# Tuning a nanobody against a Conexibacter endonuclease domain

The starting design is a 116-residue nanobody that lays a largely hydrophobic surface across the helices and strands of an endonuclease domain-containing protein from Conexibacter. All structures and outcomes here are computed, with binding predicted from a model's scoring of the interface rather than measured.

Target sequence: MVRHHELPRPQTNAIVHGREVDAWWPSARLAVELDGWQDHGTRRAFQRDREKANSLAERGVTLLRFTHHDTVDRPAAVAGQISRMLERAASS

Starting nanobody: QVQLQESGGGLVQAGGSLRLSCAASGNILSIIIMGWYRQAPGKEREFVAGILLGIEFIADSVKGRFTISRDNAKNTVYLQMNSLKPEDTAVYYCAASLGDDNKPYWGQGTQVTVSS

Predicted starting complex, target first:
């Protein structure tokens, strides 16, 4: 008989330490953002994204950001990365 | 090994609505992303909508008209298609990606035909 741990569901549209994220797994301390536009066209947008990532990292949160291209054209790679992060958190 | 079964396609007049279903069976607990793609005759397959563990994403071409949802109890993903146009005519395919595979699993497709 094989037991398999079901992958946890994230909190969607969550606020994590004052920052909005598309998905949040509290027990794994994993946040995910699905960017609807692969490349921001403004310098301020890039600055804000970097500041968010650094702020979350400082608090022990891993932030993965995937572009529209990643989710549409390479969904298996996206799925693999998320699965590995969740499995890592569950095994310790 | 995941099997996907689409249903709900058919013929509908422009302005009408259809709801497509994609039921998953097999190793369903490993599914991370499910989505809908479509292919019209002579065109490349294009993305329509997807769901990543509850996070929904929709192609710009159908945003505002199509929505995607998942019924976890039935392991089924739905595509609600409103305000249909003749240009939405295509075979619609369900796809699923697991964390350990390099390629998605595909359903057989369901025909949607929108008449003017």
């Amino acid at each position: 008989m094989v037991r398999h741990h079901e992958l946890p569901r994230p909190q969607t549209n969550a606020i994590v330490h004052g920052r909005e994220v598309d998905a949040w797994w509290p027990s794994a301390r994993l946040a995910v953002e699905l960017d609807g536009w692969q490349d921001h066209g403004t310098r301020r947008a890039f600055q804000r994204d970097r500041e968010k990532a650094n702020s979350l990292a400082e608090r022990g949160v891993t932030l993965l950001r995937f572009t529209h291209h990643d989710t549409v054209d390479r969904p298996a790679a996206v799925a693999g990365q998320i699965s590995r992060m969740l499995e890592r958190a569950a095994s310790s | 090994q995941v099997q996907l079964q689409e249903s709900g396609g058919g013929l509908v007049q422009a302005g009408g609505s259809l709801r497509l279903s994609c039921a998953a069976s097999g190793n369903i607990l490993s599914i991370i992303i499910m989505g809908w793609y479509r292919q019209a005759p002579g065109k490349e397959r294009e993305f329509v909508a997807g769901i990543l563990l509850g996070i929904e994403f929709i192609a710009d071409s159908v945003k505002g008209r199509f929505t995607i949802s998942r019924d976890n109890a039935k392991n089924t993903v739905y595509l609600q298609m409103n305000s249909l146009k003749p240009e939405d005519t295509a075979v619609y395919y369900c796809a699923a990606s697991l964390g350990d595979d390099n390629k998605p699993y595909w359903g057989q497709g369901t025909q949607v035909t929108v008449s003017s």

Numbering is sequential along each chain, with no antibody scheme applied. In CDR1, Leu29 rests on the target's His4 and Glu6, Ile32 on its Leu7 and Ala79, and Ile33 on its Pro75, Val78 and Ala79. CDR2 covers the strands and their surroundings through Leu52, Leu53, Ile55 and Phe57. Framework Phe47 leans on the target's Val72, whose backbone accepts a hydrogen bond from the nanobody's Tyr37. In CDR3, Ser97 sits against the target's Pro75.

Each trial modifies the parent sequence, meaning the best design up to that point. Replaced residues always belong to the nanobody, and the residues they contact belong to the target.

## The helical face and the edge of the strands

Trial 1 changes Ile32 to Leu and Ser97 to Tyr, and is predicted to weaken binding. Locally, both side chains gain: Leu32 adds the target's Ile82 to Leu7 and Ala79, and Tyr97 extends from Pro75 to Ala76. Elsewhere, however, the nanobody's Tyr37 loses its hydrogen bond, Leu52 leaves Ile82, and Ile55 leaves Ala23. Those losses may outweigh the new packing.

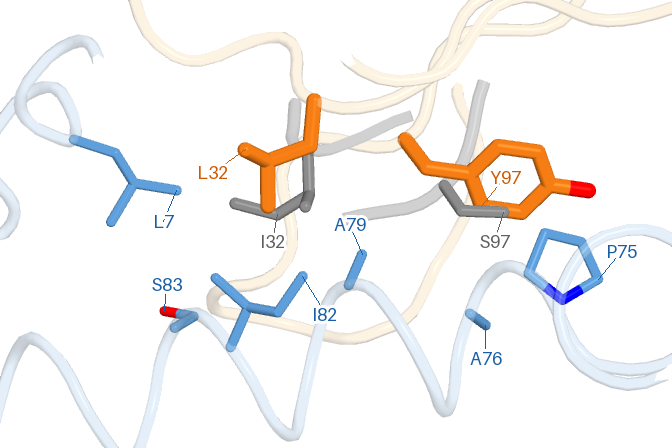
Ile32 to Leu and Ser97 to Tyr near the target's Pro75, Ala76, Ala79 and Ile82, with old side chains gray, new ones orange and target residues blue. Throughout, dashed lines are the polar contacts of just the one model drawn; the text goes by what most predictions agree on, which may be fewer bonds.

Trial 2 combines Ile32 to Leu, Phe57 to Leu and Gly99 to Leu, giving a poorer predicted binder. The variant has no dependable placement, so its contacts cannot be read. Phe57 spans the target's Leu34 and Thr71 in the parent, and a smaller side chain may cover them less well.

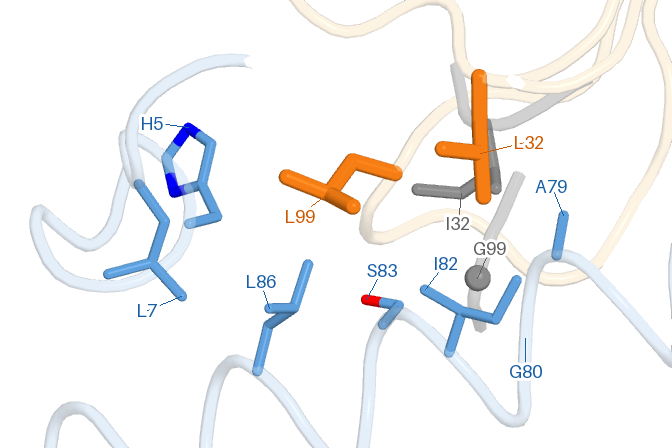
Ile32 to Leu and Gly99 to Leu beside the target's Leu7, Ala79, Ile82 and Ser83.

With Leu29 to Asp and Leu52 to Met, trial 3 is far inferior by the score. The first replacement puts a charge where leucine meets the target's His4 and Glu6, while the second keeps a hydrophobic group at the position facing Leu34 and Ile82. The modelled complex is too uncertain to separate their effects.

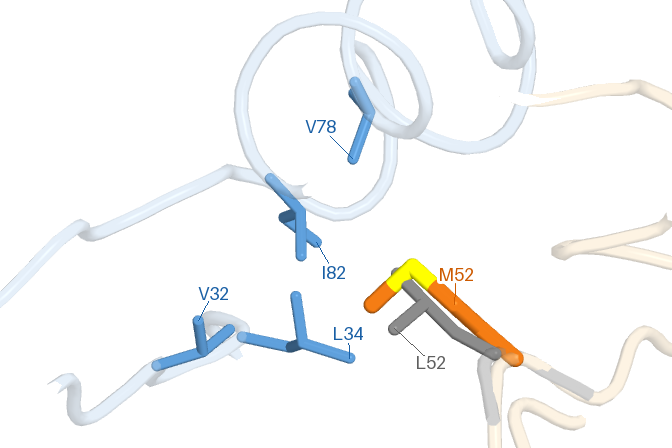
Leu52 to Met among the target's Val32, Leu34, Val78 and Ile82.

Trial 4 joins Leu29 to Asp, Ile32 to Leu and Gly99 to Leu, and is predicted to bind much more weakly. The parent's Gly99 only grazes the target's Ala79, Gly80 and Ser83, but no trustworthy arrangement shows what leucine does there. This trial shares Asp29 with the previous one, so losing the Leu29 packing may be costly in this parent.

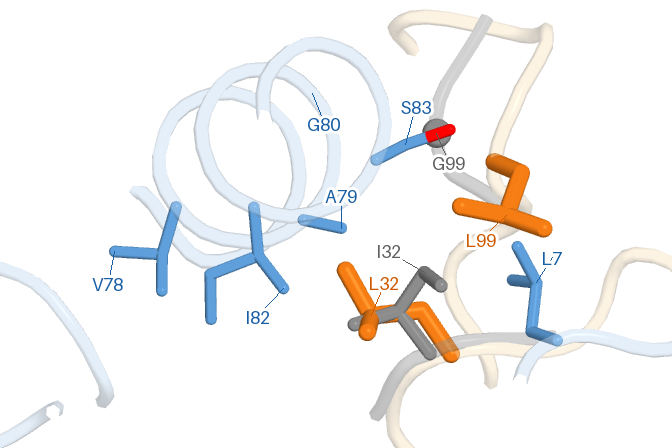
Ile32 to Leu and Gly99 to Leu, overlaid on the parent's pose near the target's Leu7, Ala79, Ile82 and Ser83.

## The CDR2 patch and neighbouring loops

In trial 5, Leu52 to Tyr, Phe57 to Glu and Gly99 to Tyr make a much poorer predicted binder, with no settled binding mode. Both original CDR2 residues pack on the target's Leu34. A bulky phenol and a carboxylate plausibly suit that greasy surface less well, although Tyr99 could also contribute.

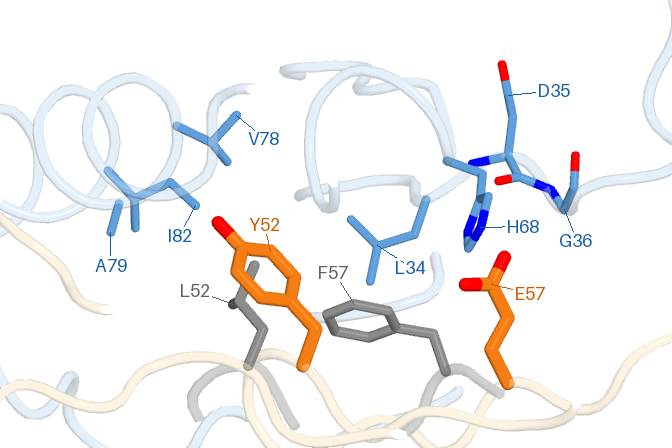
Phe57 to Glu and Leu52 to Tyr around the target's Leu34, His68, Val78 and Ile82.

Trial 6 introduces Leu52 to Arg, Ser97 to Arg and Asp101 to Pro, and predicted binding weakens sharply. The model cannot place the variant with confidence. The arginines bring charge to positions facing the target's nonpolar Leu34, Ile82 and Pro75, and proline may constrain CDR3 where Asp101 only brushes Ala76.

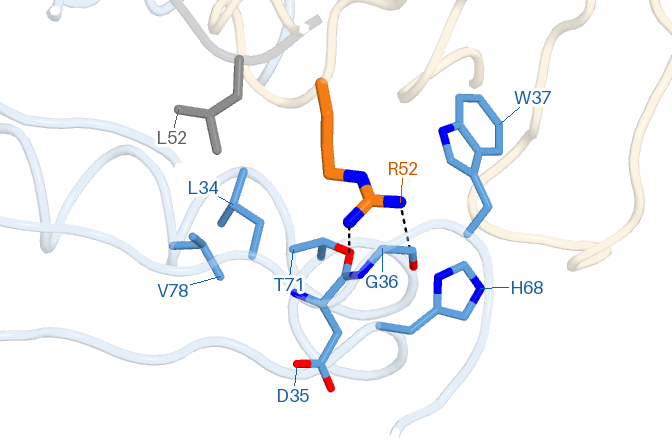
Leu52 to Arg near the target's Leu34, Thr71 and Val78.

Leu52 to Gly, Ile55 to Leu and Ser97 to Asp leave trial 7 far inferior by the score. No reliable complex emerges, but glycine removes the side chain that bridges the target's Leu34 and Ile82. The change of branching against Asp22, Ala23 and Leu34, or the new charge beside Pro75, may matter too.

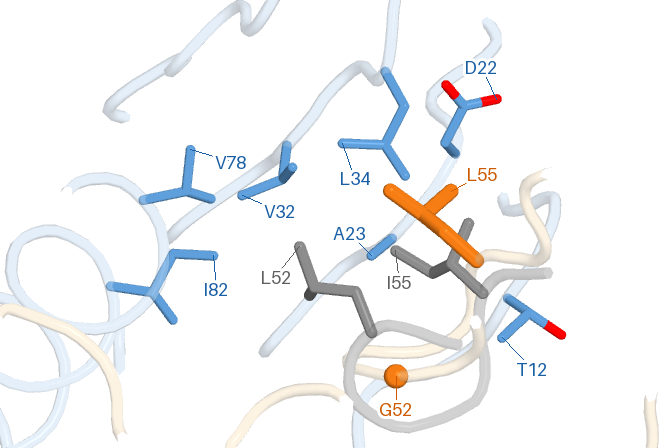
Ile55 to Leu and Leu52 to Gly, superimposed on the parent's pose with the target's Asp22, Ala23, Leu34 and Ile82.

Trial 8 takes Leu29 to Ile, Leu98 to Tyr and Asp101 to Leu, and is predicted to bind far more weakly. Leu29 has packing on the target's His4 and Glu6 to lose, whereas the two CDR3 residues only skim the helix around Ala76. With the variant's position unresolved, the contacts do not explain so large a drop.

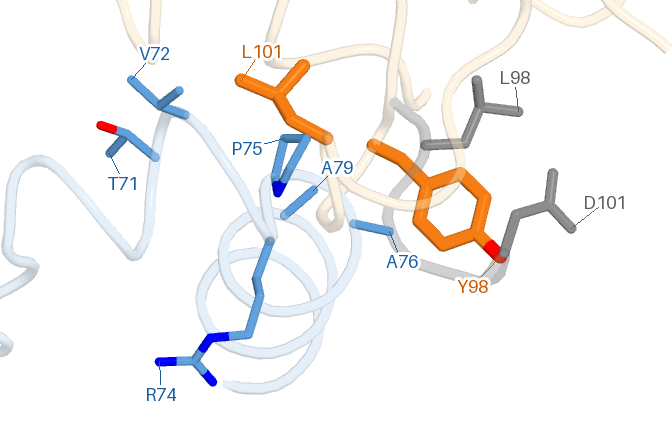
Asp101 to Leu and Leu98 to Tyr, laid over the parent's pose near the target's Pro75, Ala76 and Ala79.

For trial 9, Leu52 to Arg, Ser97 to Leu and Gly99 to Arg yield a much poorer predicted binder, again without a credible pose. Arg52 has now accompanied a large decline in two different combinations. That fits a penalty for burying charge between the target's Leu34 and Ile82, though neither trial isolates it.

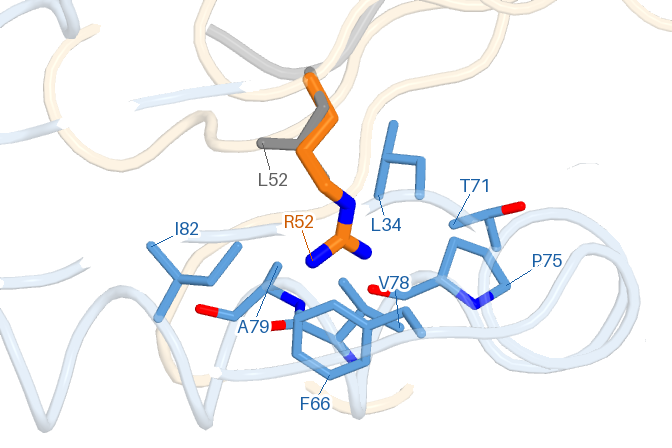
Leu52 to Arg, overlaid on the parent's pose among the target's Leu34, Val78 and Ile82.

## The rim of the interface

Trial 10 makes Ile55 to Val, Ser97 to Tyr and Asp100 to Phe, and is predicted to strengthen binding. Val55 keeps the target's Asp22 and Leu34 but gives up Ala23. Tyr97 covers Pro75 and Ala76, and Phe100 lightly touches His5 and Ser83, where aspartate has no consistent partner. The added aromatic surface may help, but the credit cannot be divided. The nanobody's Tyr37 again loses its hydrogen bond, which therefore seems dispensable. All three replacements enter the parent sequence.

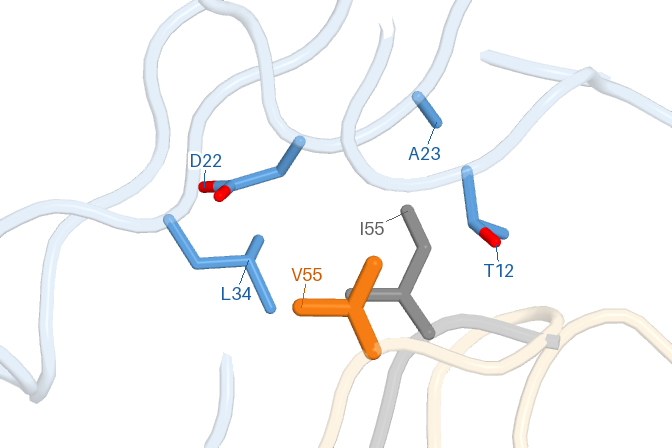
Ile55 to Val beside the target's Thr12, Asp22, Ala23 and Leu34.

Trial 11, with Leu29 to Thr, Ser30 to Thr and Phe57 to Arg, is inferior by the score. Thr29 trades packing on the target's Glu6 for packing and a backbone hydrogen bond at His5. Thr30 goes from light contact to hydrogen bonds with the backbone of His5 and Leu7, and also packs on Leu7. Arg57, however, retains only Leu34, where phenylalanine also reaches Trp37 and Thr71. The new polar contacts apparently do not repay the lost packing.

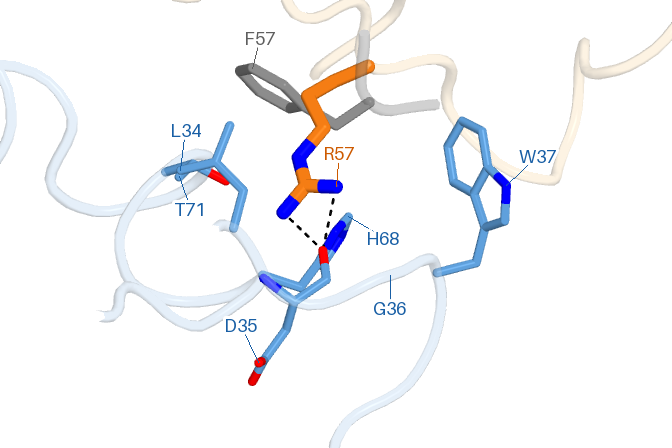
Phe57 to Arg near the target's Leu34, Trp37, His68 and Thr71.

Leu53 to Arg and Leu98 to Ile, in trial 12, are predicted to weaken binding greatly, and the docking becomes uncertain. Leu53 lies on the target's Pro10 and Trp25, while Leu98 hardly reaches Ala79. Charging that hydrophobic CDR2 contact is the likelier cause.

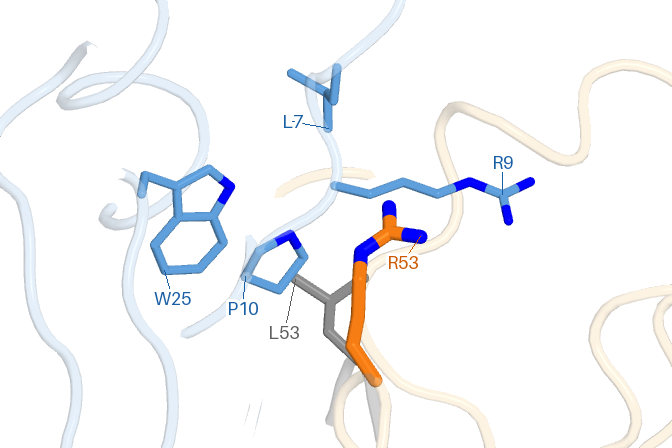
Leu53 to Arg, superimposed on the parent's pose with the target's Leu7, Arg9, Pro10 and Trp25.

## Between the strands and the last helix

Trial 13 pairs Leu52 to Met with Gly99 to Leu and is predicted to bind more tightly. The pose shifts: Met52 keeps the target's Leu34 and exchanges Ile82 for Val78, while Leu99 packs on Ile82, which glycine does not reach. The nanobody's Leu53 moves from Pro10 onto Ala23 and Leu34, and its Phe57 gains His68. Its Leu29 lets go of Glu6, and its Ile33 of Val78.

Both replacements appear in earlier losing combinations, so context seems to matter. Here flexible methionine may settle into the core while Leu99 takes over its former partner. Both are carried forward.

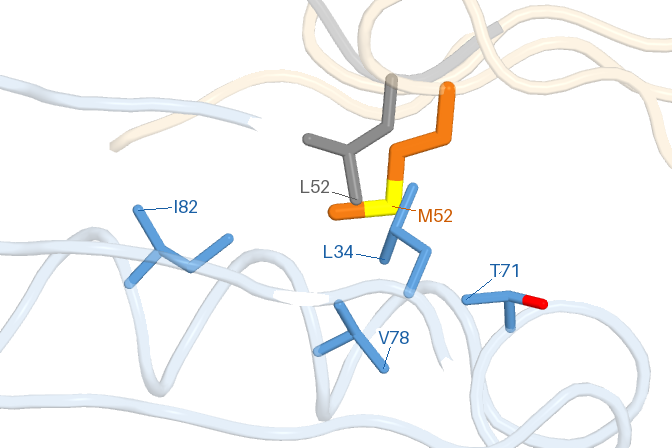
Leu52 to Met among the target's Leu34, Thr71, Val78 and Ile82.

Trial 14 changes Tyr97 to Leu and Phe100 to Arg, and is far inferior by the score. In the shifted parent, Phe100 packs on the target's Leu7, Ser83, Leu86 and Glu87, with a hydrogen bond from its backbone to Ser83. Tyr97 still covers Pro75 and Ala76. The variant cannot be placed reliably, and losing both rings probably strips away much of CDR3's contact surface.

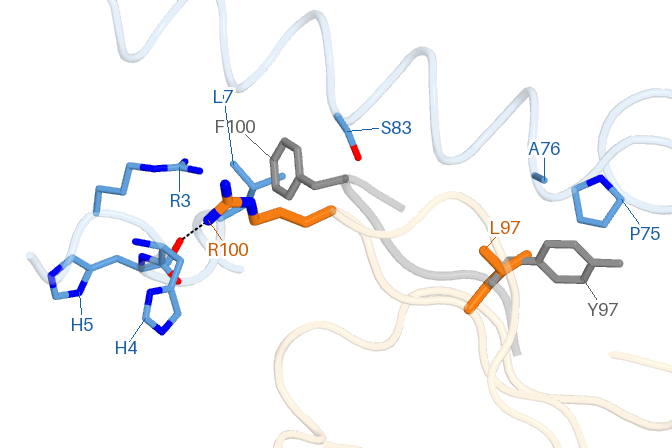
Phe100 to Arg and Tyr97 to Leu with the target's Leu7, Pro75, Ala76 and Ser83.

Leu53 to Arg, Phe57 to Ile and Tyr97 to Trp make trial 15 a much poorer predicted binder, with no convincing pose. Leu53 now sits on the target's Ala23, Val32 and Leu34, an unpromising place for charge. Isoleucine may also fail to span Leu34, His68 and Thr71 as Phe57 does, and tryptophan's fit over Pro75 and Ala76 remains unknown.

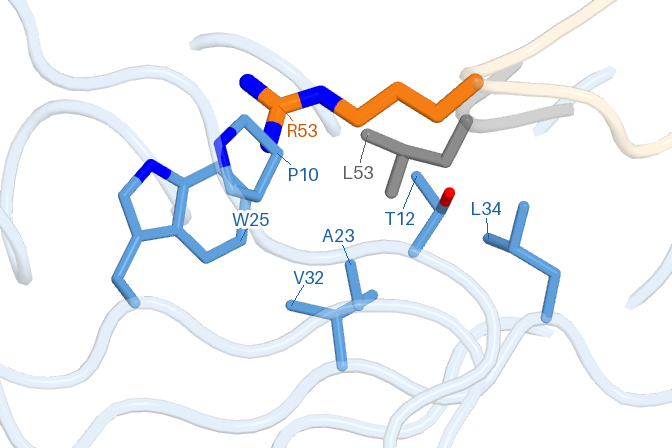
Leu53 to Arg, laid over the parent's pose near the target's Ala23, Trp25, Val32 and Leu34.

## CDR1

Trial 16 brings Leu29 to Asp, Ser30 to Leu and Ile32 to Leu, and is superior by the score. Leu32 keeps the target's Ala79 and swaps Trp25 for Ile82, while the nanobody's Leu99 gains Leu86. Asp29 only brushes Arg9, and Leu30 has no lasting contact, whereas Ser30 grazes Leu7. The gain may come from better helix packing, though no replacement is isolated. Leu29 makes only glancing contacts in this parent, which may be why aspartate is tolerated here, unlike in trials 3 and 4. All three replacements are kept.

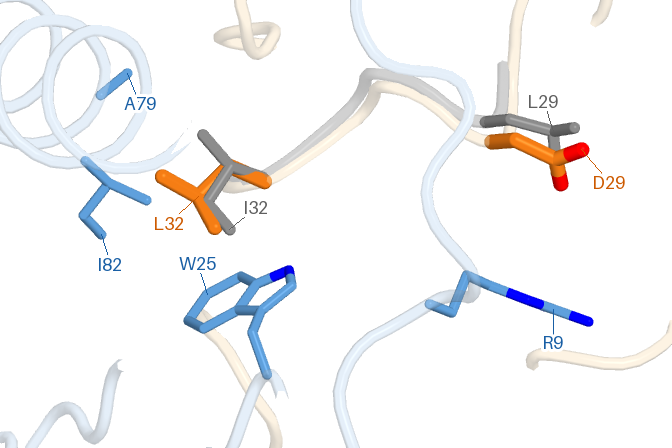
Ile32 to Leu and Leu29 to Asp with the target's Arg9, Trp25, Ala79 and Ile82.

## The interface as a whole

The best design is that of trial 16, which accumulates the replacements of trials 10, 13 and 16. It is a far better predicted binder than the start, although its modelled interface is only moderately confident.

Final nanobody: QVQLQESGGGLVQAGGSLRLSCAASGNIDLILIMGWYRQAPGKEREFVAGIMLGVEFIADSVKGRFTISRDNAKNTVYLQMNSLKPEDTAVYYCAAYLLFDNKPYWGQGTQVTVSS

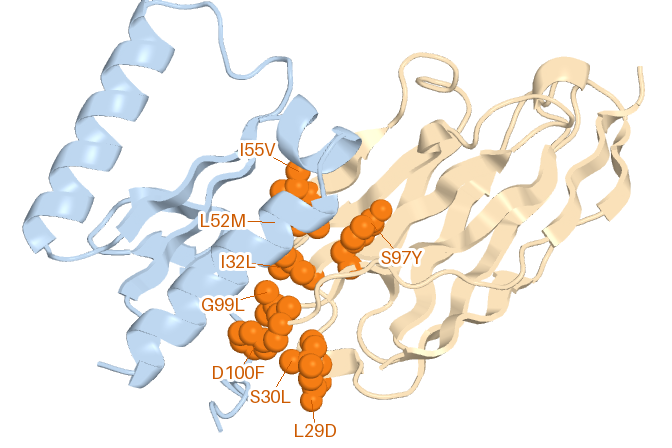
The final complex, with the target pale blue, the nanobody pale orange and side chains that differ from the start as orange spheres.

The predictions favor continuous hydrophobic coverage from the target's strands to its last helix. The target's Leu34 is the hub, contacted by the nanobody's Met52, Leu53, Val55 and Phe57. Position 52 suits a flexible aliphatic side chain that also reaches Thr71 and Val78, and position 53 suits leucine against Ala23, Trp25 and Val32. A small branched residue serves at 55, and an aromatic ring at 57 extends to His68 and Thr71.

On the helical face, the favored arrangement has the nanobody's Phe47 on Val72, Ile33 and Tyr97 on Pro75, and Leu32 and Leu99 sharing Ile82. Its Phe100 extends the patch across Ser83, Leu86 and Glu87. Positions 29 and 30 contribute little direct contact in the final pose.

The predictions argue against charge at nanobody positions 52, 53 and 57, against glycine or tyrosine at 52, and against giving up the rings at 57, 97 and 100, even for new hydrogen bonds at the rim. Every trial combines replacements, so these preferences are inferences, and a replacement that loses in one combination can be worth retesting in another.